The target was a bacterial transcriptional repressor with the sequence: MQYRNTRQRKIVLEAVQEHHDHPSADQIYLEIRAKDPRISRGTVYRNLNILSEEGQITHVKVPGADRYDCRTDFHYHLICTGCGAVCDAPFSYDPTPDKTIAAESGYRITRHRMIFEGVCPACQKAGHEK

The starting design was an 80-residue minibinder with the sequence: SLLRVAREIRRILREFAARGERVMEEADRVRLLRLGVVLMDEAESELAQRVAQRIARWASHPGDPAELIRETEALERELQ

Backbone model:
């Protein structure tokens, strides 16, 4: 069966695109229900998966909850261990490790990920932990 | 029950308010969003759905929870 309903997929894509703070699926679902009260939770989560698989958004795999990112280029992330905030790291993707590992292992390396864990400025000011 | 869900939401928000901070710890934020999803999926009342939607917006930009607490208390009265 071919997948034909692009209206719901567009709604989900636009909801992710409105964010710069790497929202979770639950947050996206609640926001979409405000605009489309008949959409199901299953539909929202399924379309998040489809959009990620098709490369229109990125599924950010971090400890804790699944996050989503409207950027699709390879880049790195920071996660705050206090509040769980996820943001882009100020460091461009470096393909050198990919090349080194390919040479040493014989694998064709397609990408790597870096997640930097720390305490964000807001949590430092609030005294939230490490 | 939905009443217990609403009470737990209020508890989390009141504890945040008592600390006087503008940043919510991840565990509390994740729990708050989960409770919002339960309200959205299971409650039929417009007030419950508004509370769930407000949770989503508030979780992105935590601020003064006083109005959200008041709405949650109104929801508790409705559910009783």
């Amino acid at each position: 069966m071919q997948y034909r309903n692009t209206r719901q997929r567009k709604i989900v894509l636009e909801a992710v695109q409105e964010h710069h703070d790497h929202p979770s699926a639950d947050q996206i679902y609640l926001e979409i229900r405000a605009k489309d009260p008949r959409i199901s939770r299953g539909t929202v989560y399924r379309n998040l998966n489809i959009l990620s698989e098709e490369g229109q958004i990125t599924h950010v795999k971090v400890p804790g909850a699944d996050r989503y990112d409207c950027r699709t280029d390879f880049h790195y992330h920071l996660i705050c261990t206090g509040c769980g905030a996820v943001c882009d790291a100020p460091f461009s993707y470096d393909p050198t490790p990919d090349k080194t590992i390919a040479a040493e292992s014989g694998y064709r390396i397609t990408r790597h990920r870096m997640i930097f864990e720390g305490v964000c400025p807001a949590c430092q000011k609030a005294g939230h932990e490490k | 029950s939905l009443l217990r869900v609403a009470r737990e939401i209020r508890r989390i928000l009141r504890e945040f308010a008592a600390r006087g901070e503008r940043v919510m710890e991840e565990a509390d934020r994740v729990r708050l969003l989960r409770l919002g999803v339960v309200l959205m999926d299971e409650a039929e009342s417009e007030l419950a759905q508004r509370v769930a939607q407000r949770i989503a917006r508030w979780a992105s930009h935590p601020g003064d929870p006083a109005e959200l607490i008041r709405e949650t208390e109104a929801l508790e009265r409705e559910l009783q």

The site had two parts. The binder's second and third helices lay against a helical face of the target formed by D26, Q27, Y29, L30, R33, A34 and R41. The start of the second helix and the loop before it reached another target patch, comprising R67, G82 to G84, A122, A126 and H128. All structures and binding effects described here, however plausible, were computed rather than measured. Each mutant was made from, and compared with, the best design so far, termed the baseline.

## Mutant 1: E25S and L33D

Introducing E25S and L33D gave a large decline in predicted binding. Binder E25, in the loop, had rested against target H128, and L33, in the second helix, against target Q27. The mutant could not be placed reliably. A short, charged aspartate was probably a poor substitute for leucine's nonpolar surface, although the two mutations were not separated.

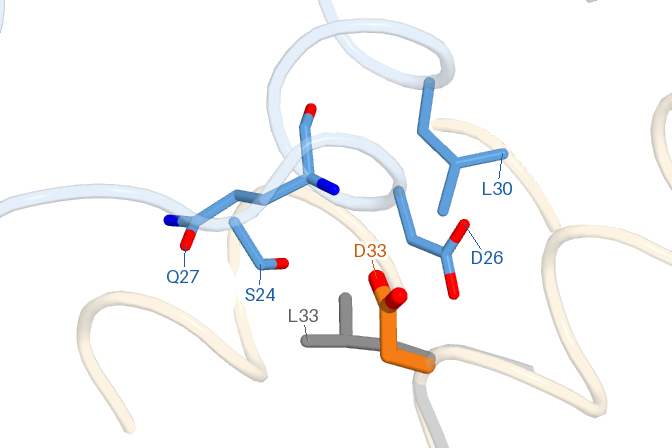
L33D overlaid on the earlier pose, with the old side chain gray, the new one orange, and target S24, D26, Q27 and L30 blue. In every panel, a dashed line is a polar contact in that particular model; some don't hold up in repeat predictions, and the text doesn't count them.

## Mutant 2: G36L and A52G

With G36L and A52G in place, the target was predicted to be held far more weakly. Binder G36 and A52, in the second and third helices, had only grazed target L30, and no convincing complex emerged once they were changed. Leucine may have crowded this close approach, while glycine may have loosened the third helix.

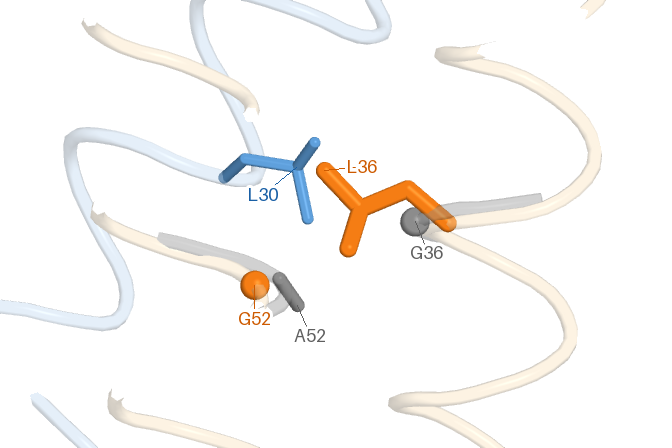
G36L and A52G overlaid on the earlier pose, beside target L30.

## Mutant 3: R22M and D41E

The next pair, R22M and D41E, tended to leave predicted binding alone. Binder loop residue 22 made no lasting contact in either form. In the second helix, E41 kept the aspartate's packing against target Y29 and R41 and its salt bridge to the latter, but lost the hydrogen bond to Y29. That bond therefore seemed dispensable. The baseline was unchanged.

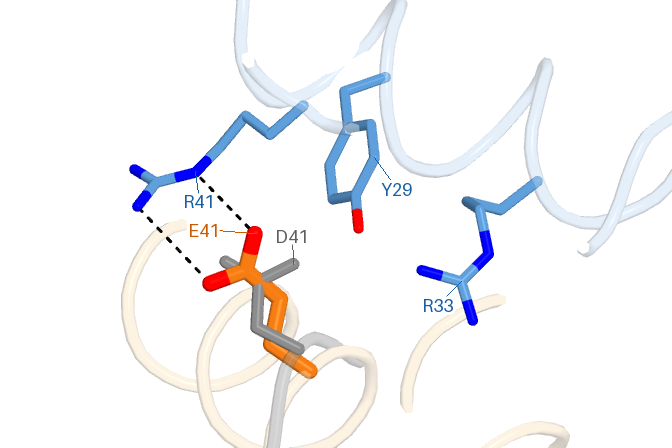
D41E with target Y29, R33 and R41.

## Mutant 4: M40V and Q53Y

For M40V and Q53Y, predicted binding went up, and both entered the baseline. Like methionine, binder V40 packed against target Y29, L30 and R33, and a backbone hydrogen bond to R33 appeared. In the third helix, Y53 kept the contact with target A34 and extended to E31. Binder V23 also gained target C123. The compact valine may have allowed closer seating, and the aromatic ring broader coverage, but neither could be credited alone.

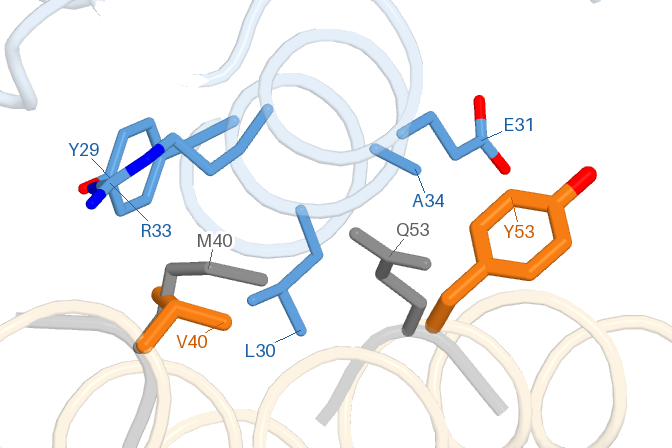
M40V and Q53Y with target Y29, L30, E31, R33 and A34.

## Mutant 5: V37I and A56V

Introducing V37I and A56V produced a steep fall in computed binding. Binder I37 touched the same target residues as valine (D26, Y29, L30 and R41), while V56 added target Q27 to alanine's contact with L30. The contacts alone did not explain the loss, though one or both positions may have lacked room for extra bulk.

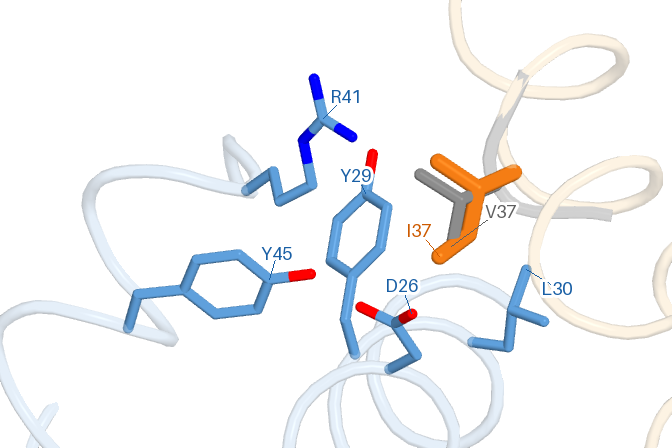
V37I among target D26, Y29, L30, R41 and Y45.

## Mutant 6: R19Y and A56M

Were R19Y and A56M adopted, the target would be held far more weakly, according to the prediction. Binder residue 19, in the first helix, stayed out of the interface. M56 reached beyond target L30 to E31. At the other patch, binder V23 gained target H128, but binder E21 lost its hydrogen bond to that residue, E25 its packing there, and E26 its backbone bond to target G82. The long methionine may have shifted the whole binder.

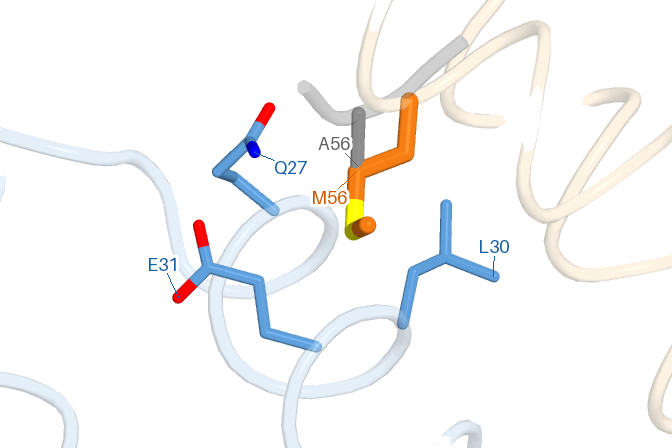
A56M with target Q27, L30 and E31.

## Mutant 7: R22H and R29H

The combination of R22H and R29H improved modelled binding and was carried forward. Binder residue 22 still had no steady partner. Binder R29 had hydrogen-bonded to the backbone of target C83, but had also placed a positive charge near target R67; H29 merely brushed C83. Relief of that repulsion plausibly outweighed the lost bond. Elsewhere, binder R57 gained a salt bridge with target E31, and S60 a hydrogen bond to target D21.

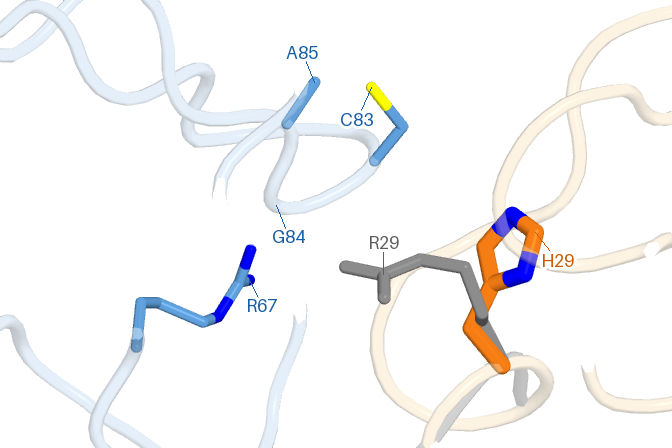
R29H with target R67, C83, G84 and A85.

## Mutant 8: A59E and S60H

With A59E and S60H, predicted binding went down sharply. In the third helix, E59 lost alanine's marginal contact with target Q27. Binder S60 had hydrogen-bonded to target D21 and Q27, whereas H60 lay against target C83 and A85, and binder A56 lost its backbone bond to Q27. The changed partners suggested that this helix had been displaced.

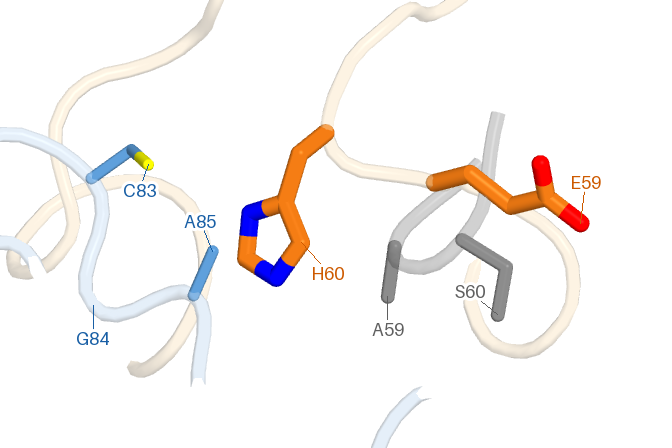
S60H and A59E near target C83, G84 and A85, with the old binder overlaid on the new pose.

## Mutant 9: L33Y and Y53N

Substituting L33Y and Y53N brought a large decline in expected affinity. Binder Y33 still met target Q27, but N53 retained only target A34, giving up E31. Although binder V23 gained target H128, the third helix lost its links from A56, R57 and S60 to target Q27, E31 and D21, respectively. Either added bulk at binder position 33 or the missing ring at 53 could have unsettled that helix.

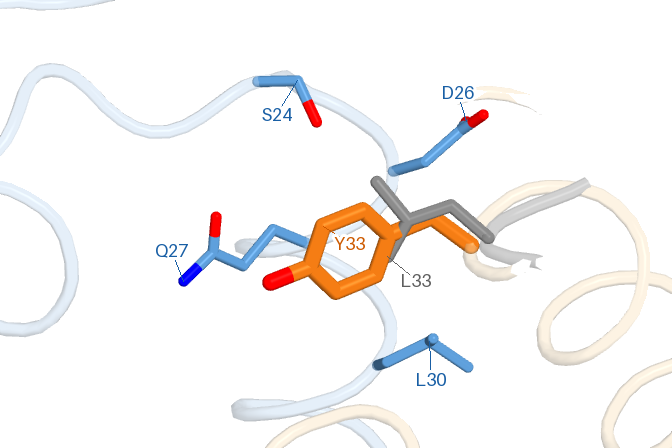
L33Y with target S24, D26, Q27 and L30.

## Mutant 10: M24L and V37D

When M24L and V37D were applied, the modelled hold on the target became far weaker. No dependable binding pose was found. Binder M24, in the loop, had scarcely reached target C83, whereas V37 had nestled among target D26, Y29, L30 and R41. Burying a carboxylate there, beside the target's acidic D26, was the likelier cause.

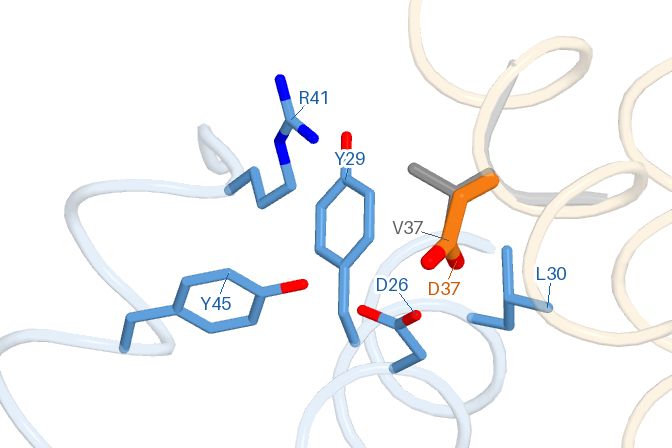
V37D overlaid on the earlier pose, among target D26, Y29, L30, R41 and Y45.

## Mutant 11: L33H and Y53E

Next came L33H and Y53E, which greatly worsened predicted binding. Binder L33 had covered target Q27, and Y53 target E31 and A34; the mutant's position was too uncertain to assign contacts. Both mutations sacrificed hydrophobic surface, and the new glutamate may also have been repelled by target E31.

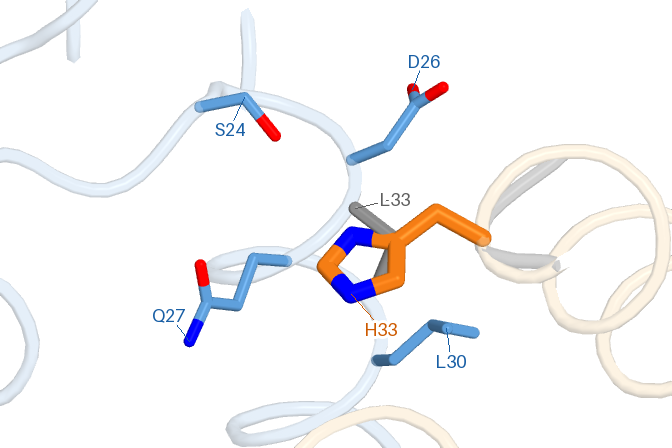
L33H overlaid on the earlier pose, with target S24, D26, Q27 and L30.

## Mutant 12: E21H and V40W

For E21H and V40W, computed binding dropped steeply. Binder E21 had hydrogen-bonded to and packed against target H128, but H21 only skimmed it and A126. W40 kept target L30 and R33 and added A34, yet lost Y29 and the backbone bond to R33. Tryptophan was probably too large to sit as valine had, though the loosened loop may have contributed.

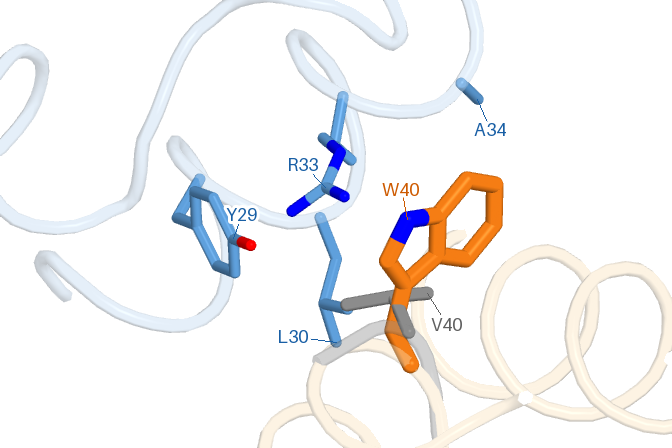
V40W with target Y29, L30, R33 and A34.

## Mutant 13: E26L and Q49E

Introducing E26L and Q49E gave no appreciable shift in predicted binding, and neither was kept. Binder L26 preserved the packing on target C83 and G84 and the bond to G82, which joined two backbones and so needed no particular side chain. In the third helix, E49 turned a faint contact with target R33 into a salt bridge, and binder V30 gained target G64. These additions yielded no evident net benefit.

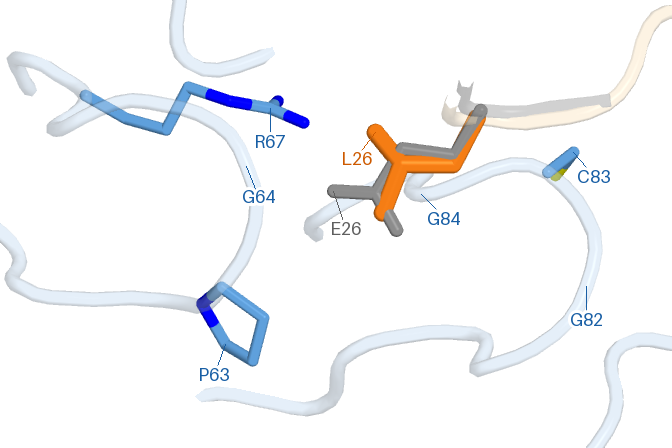
E26L with target P63, G64, R67, G82, C83 and G84.

## Mutant 14: V30R and R34K

With V30R and R34K in the second helix, the target was predicted to be held more tightly, and this mutant became the baseline. Binder V30 had lacked a steady contact, whereas the longer R30 reached target G64. K34 kept the salt bridge to target D26 without arginine's close approach to the like-charged target R41. Added packing, reduced repulsion or both could have accounted for the gain.

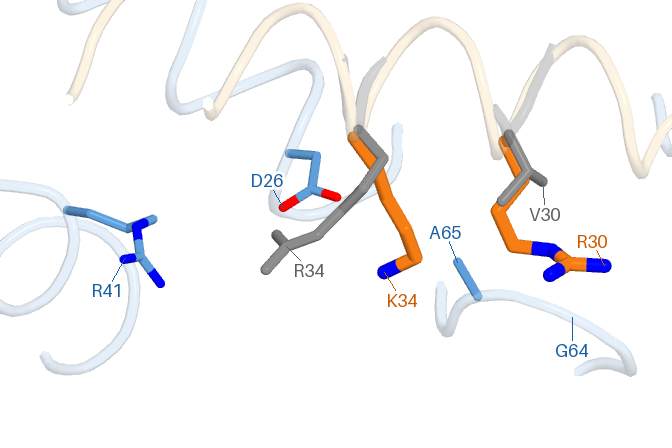
R34K and V30R with target D26, R41, G64 and A65.

## Mutant 15: E26S and A52S

The pairing of E26S and A52S worsened modelled binding. Binder S26 retained the backbone bond to target G82 and the contact with C83, but no longer covered G84, as both glutamate and leucine had. S52, like alanine, lay at the fringe of target L30. Lost packing, or a hydroxyl beside that leucine, may have been responsible.

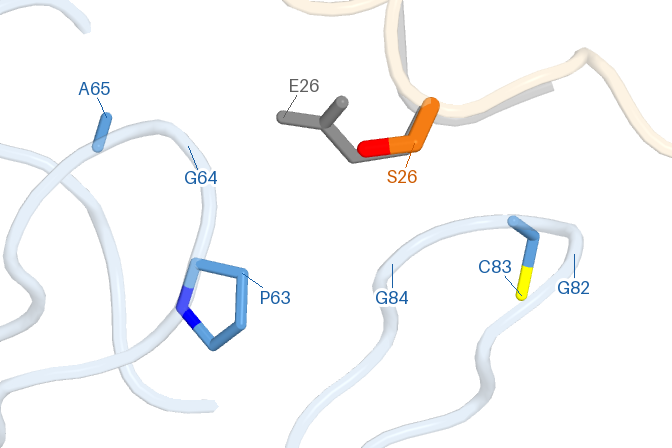
E26S with target P63, G64, A65, G82, C83 and G84.

## Mutant 16: V40R and A52G

With V40R and A52G, predicted binding fell far below the baseline. The mutant had no reliable placement on the target. Binder V40 had fitted against target Y29, L30 and R33, where arginine would bring both bulk and a like charge. Glycine also removed a light contact with target L30 and, as in mutant 2, may have weakened the third helix.

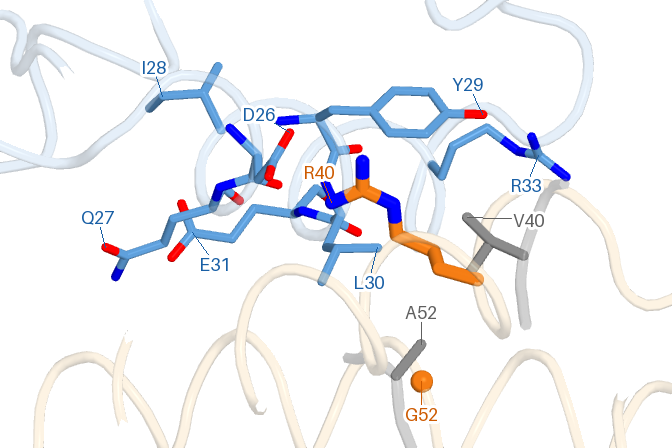
V40R and A52G overlaid on the earlier pose, with target D26 to E31 and R33.

## Mutant 17: E21S and S60H

Introducing E21S and S60H led to a decline in predicted binding. Binder S21 still hydrogen-bonded to target H128 but no longer packed against it. H60 bonded to and lay against target D21, losing serine's bond to Q27. That bond was also absent in mutant 8, suggesting that a small hydroxyl bridged the two target residues better than an imidazole ring, although S60H was never tested alone.

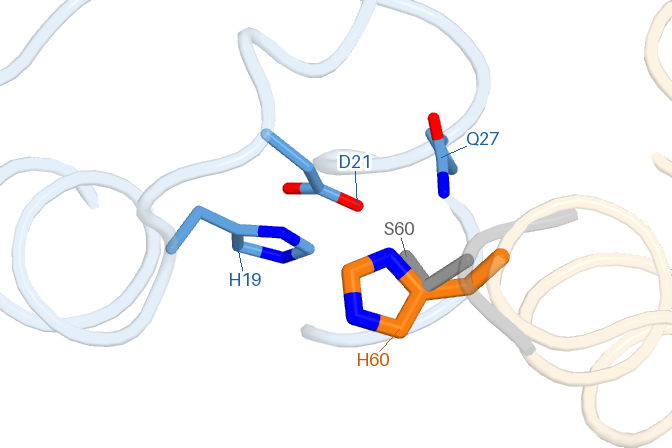
S60H with target H19, D21 and Q27.

## The resulting design and the target's preferences

The best design was mutant 14, with the sequence: SLLRVAREIRRILREFAARGEHVMEEADHRRLLKLGVVLVDEAESELAQRVAYRIARWASHPGDPAELIRETEALERELQ

It carried R22H, R29H, V30R, R34K, M40V and Q53Y, and was predicted to bind far better than the starting design, through a confidently modelled interface.

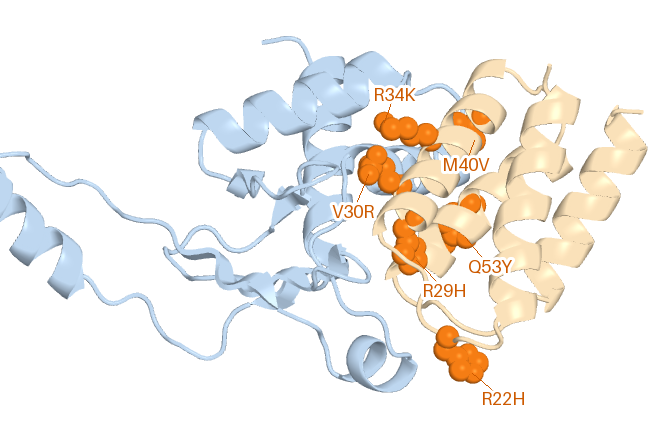
The final complex, with the target pale blue, the binder pale orange, and side chains differing from the start as orange spheres.

Overall, the predictions favored compact nonpolar binder residues around target Y29 and L30: valine at 37 and 40, and alanine at 56, with G36 and A52 alongside. At the margins, they favored binder L33 against target Q27, and an aromatic residue at 53 over target E31 and A34. Complementary polar groups surrounded this core, with binder K34 facing target D26, D41 facing target R33 and R41, R57 facing target E31, and S60 bridging target D21 and Q27.

At the other patch, the favored arrangement placed binder E21 on target H128, V23 on target C83, A122 and C123, and R30 on target G64. Binder position 26 supplied a backbone bond to target G82 and appeared to need enough side chain to cover G84.

Because mutations came in pairs, individual preferences remained inferences. Within that limit, the predictions argued against extra bulk or charge in the binder's core, polar or larger residues at 33, loss of the ring at 53, glycine at 52, histidine at 60, and positive charges close to target R67 or R41.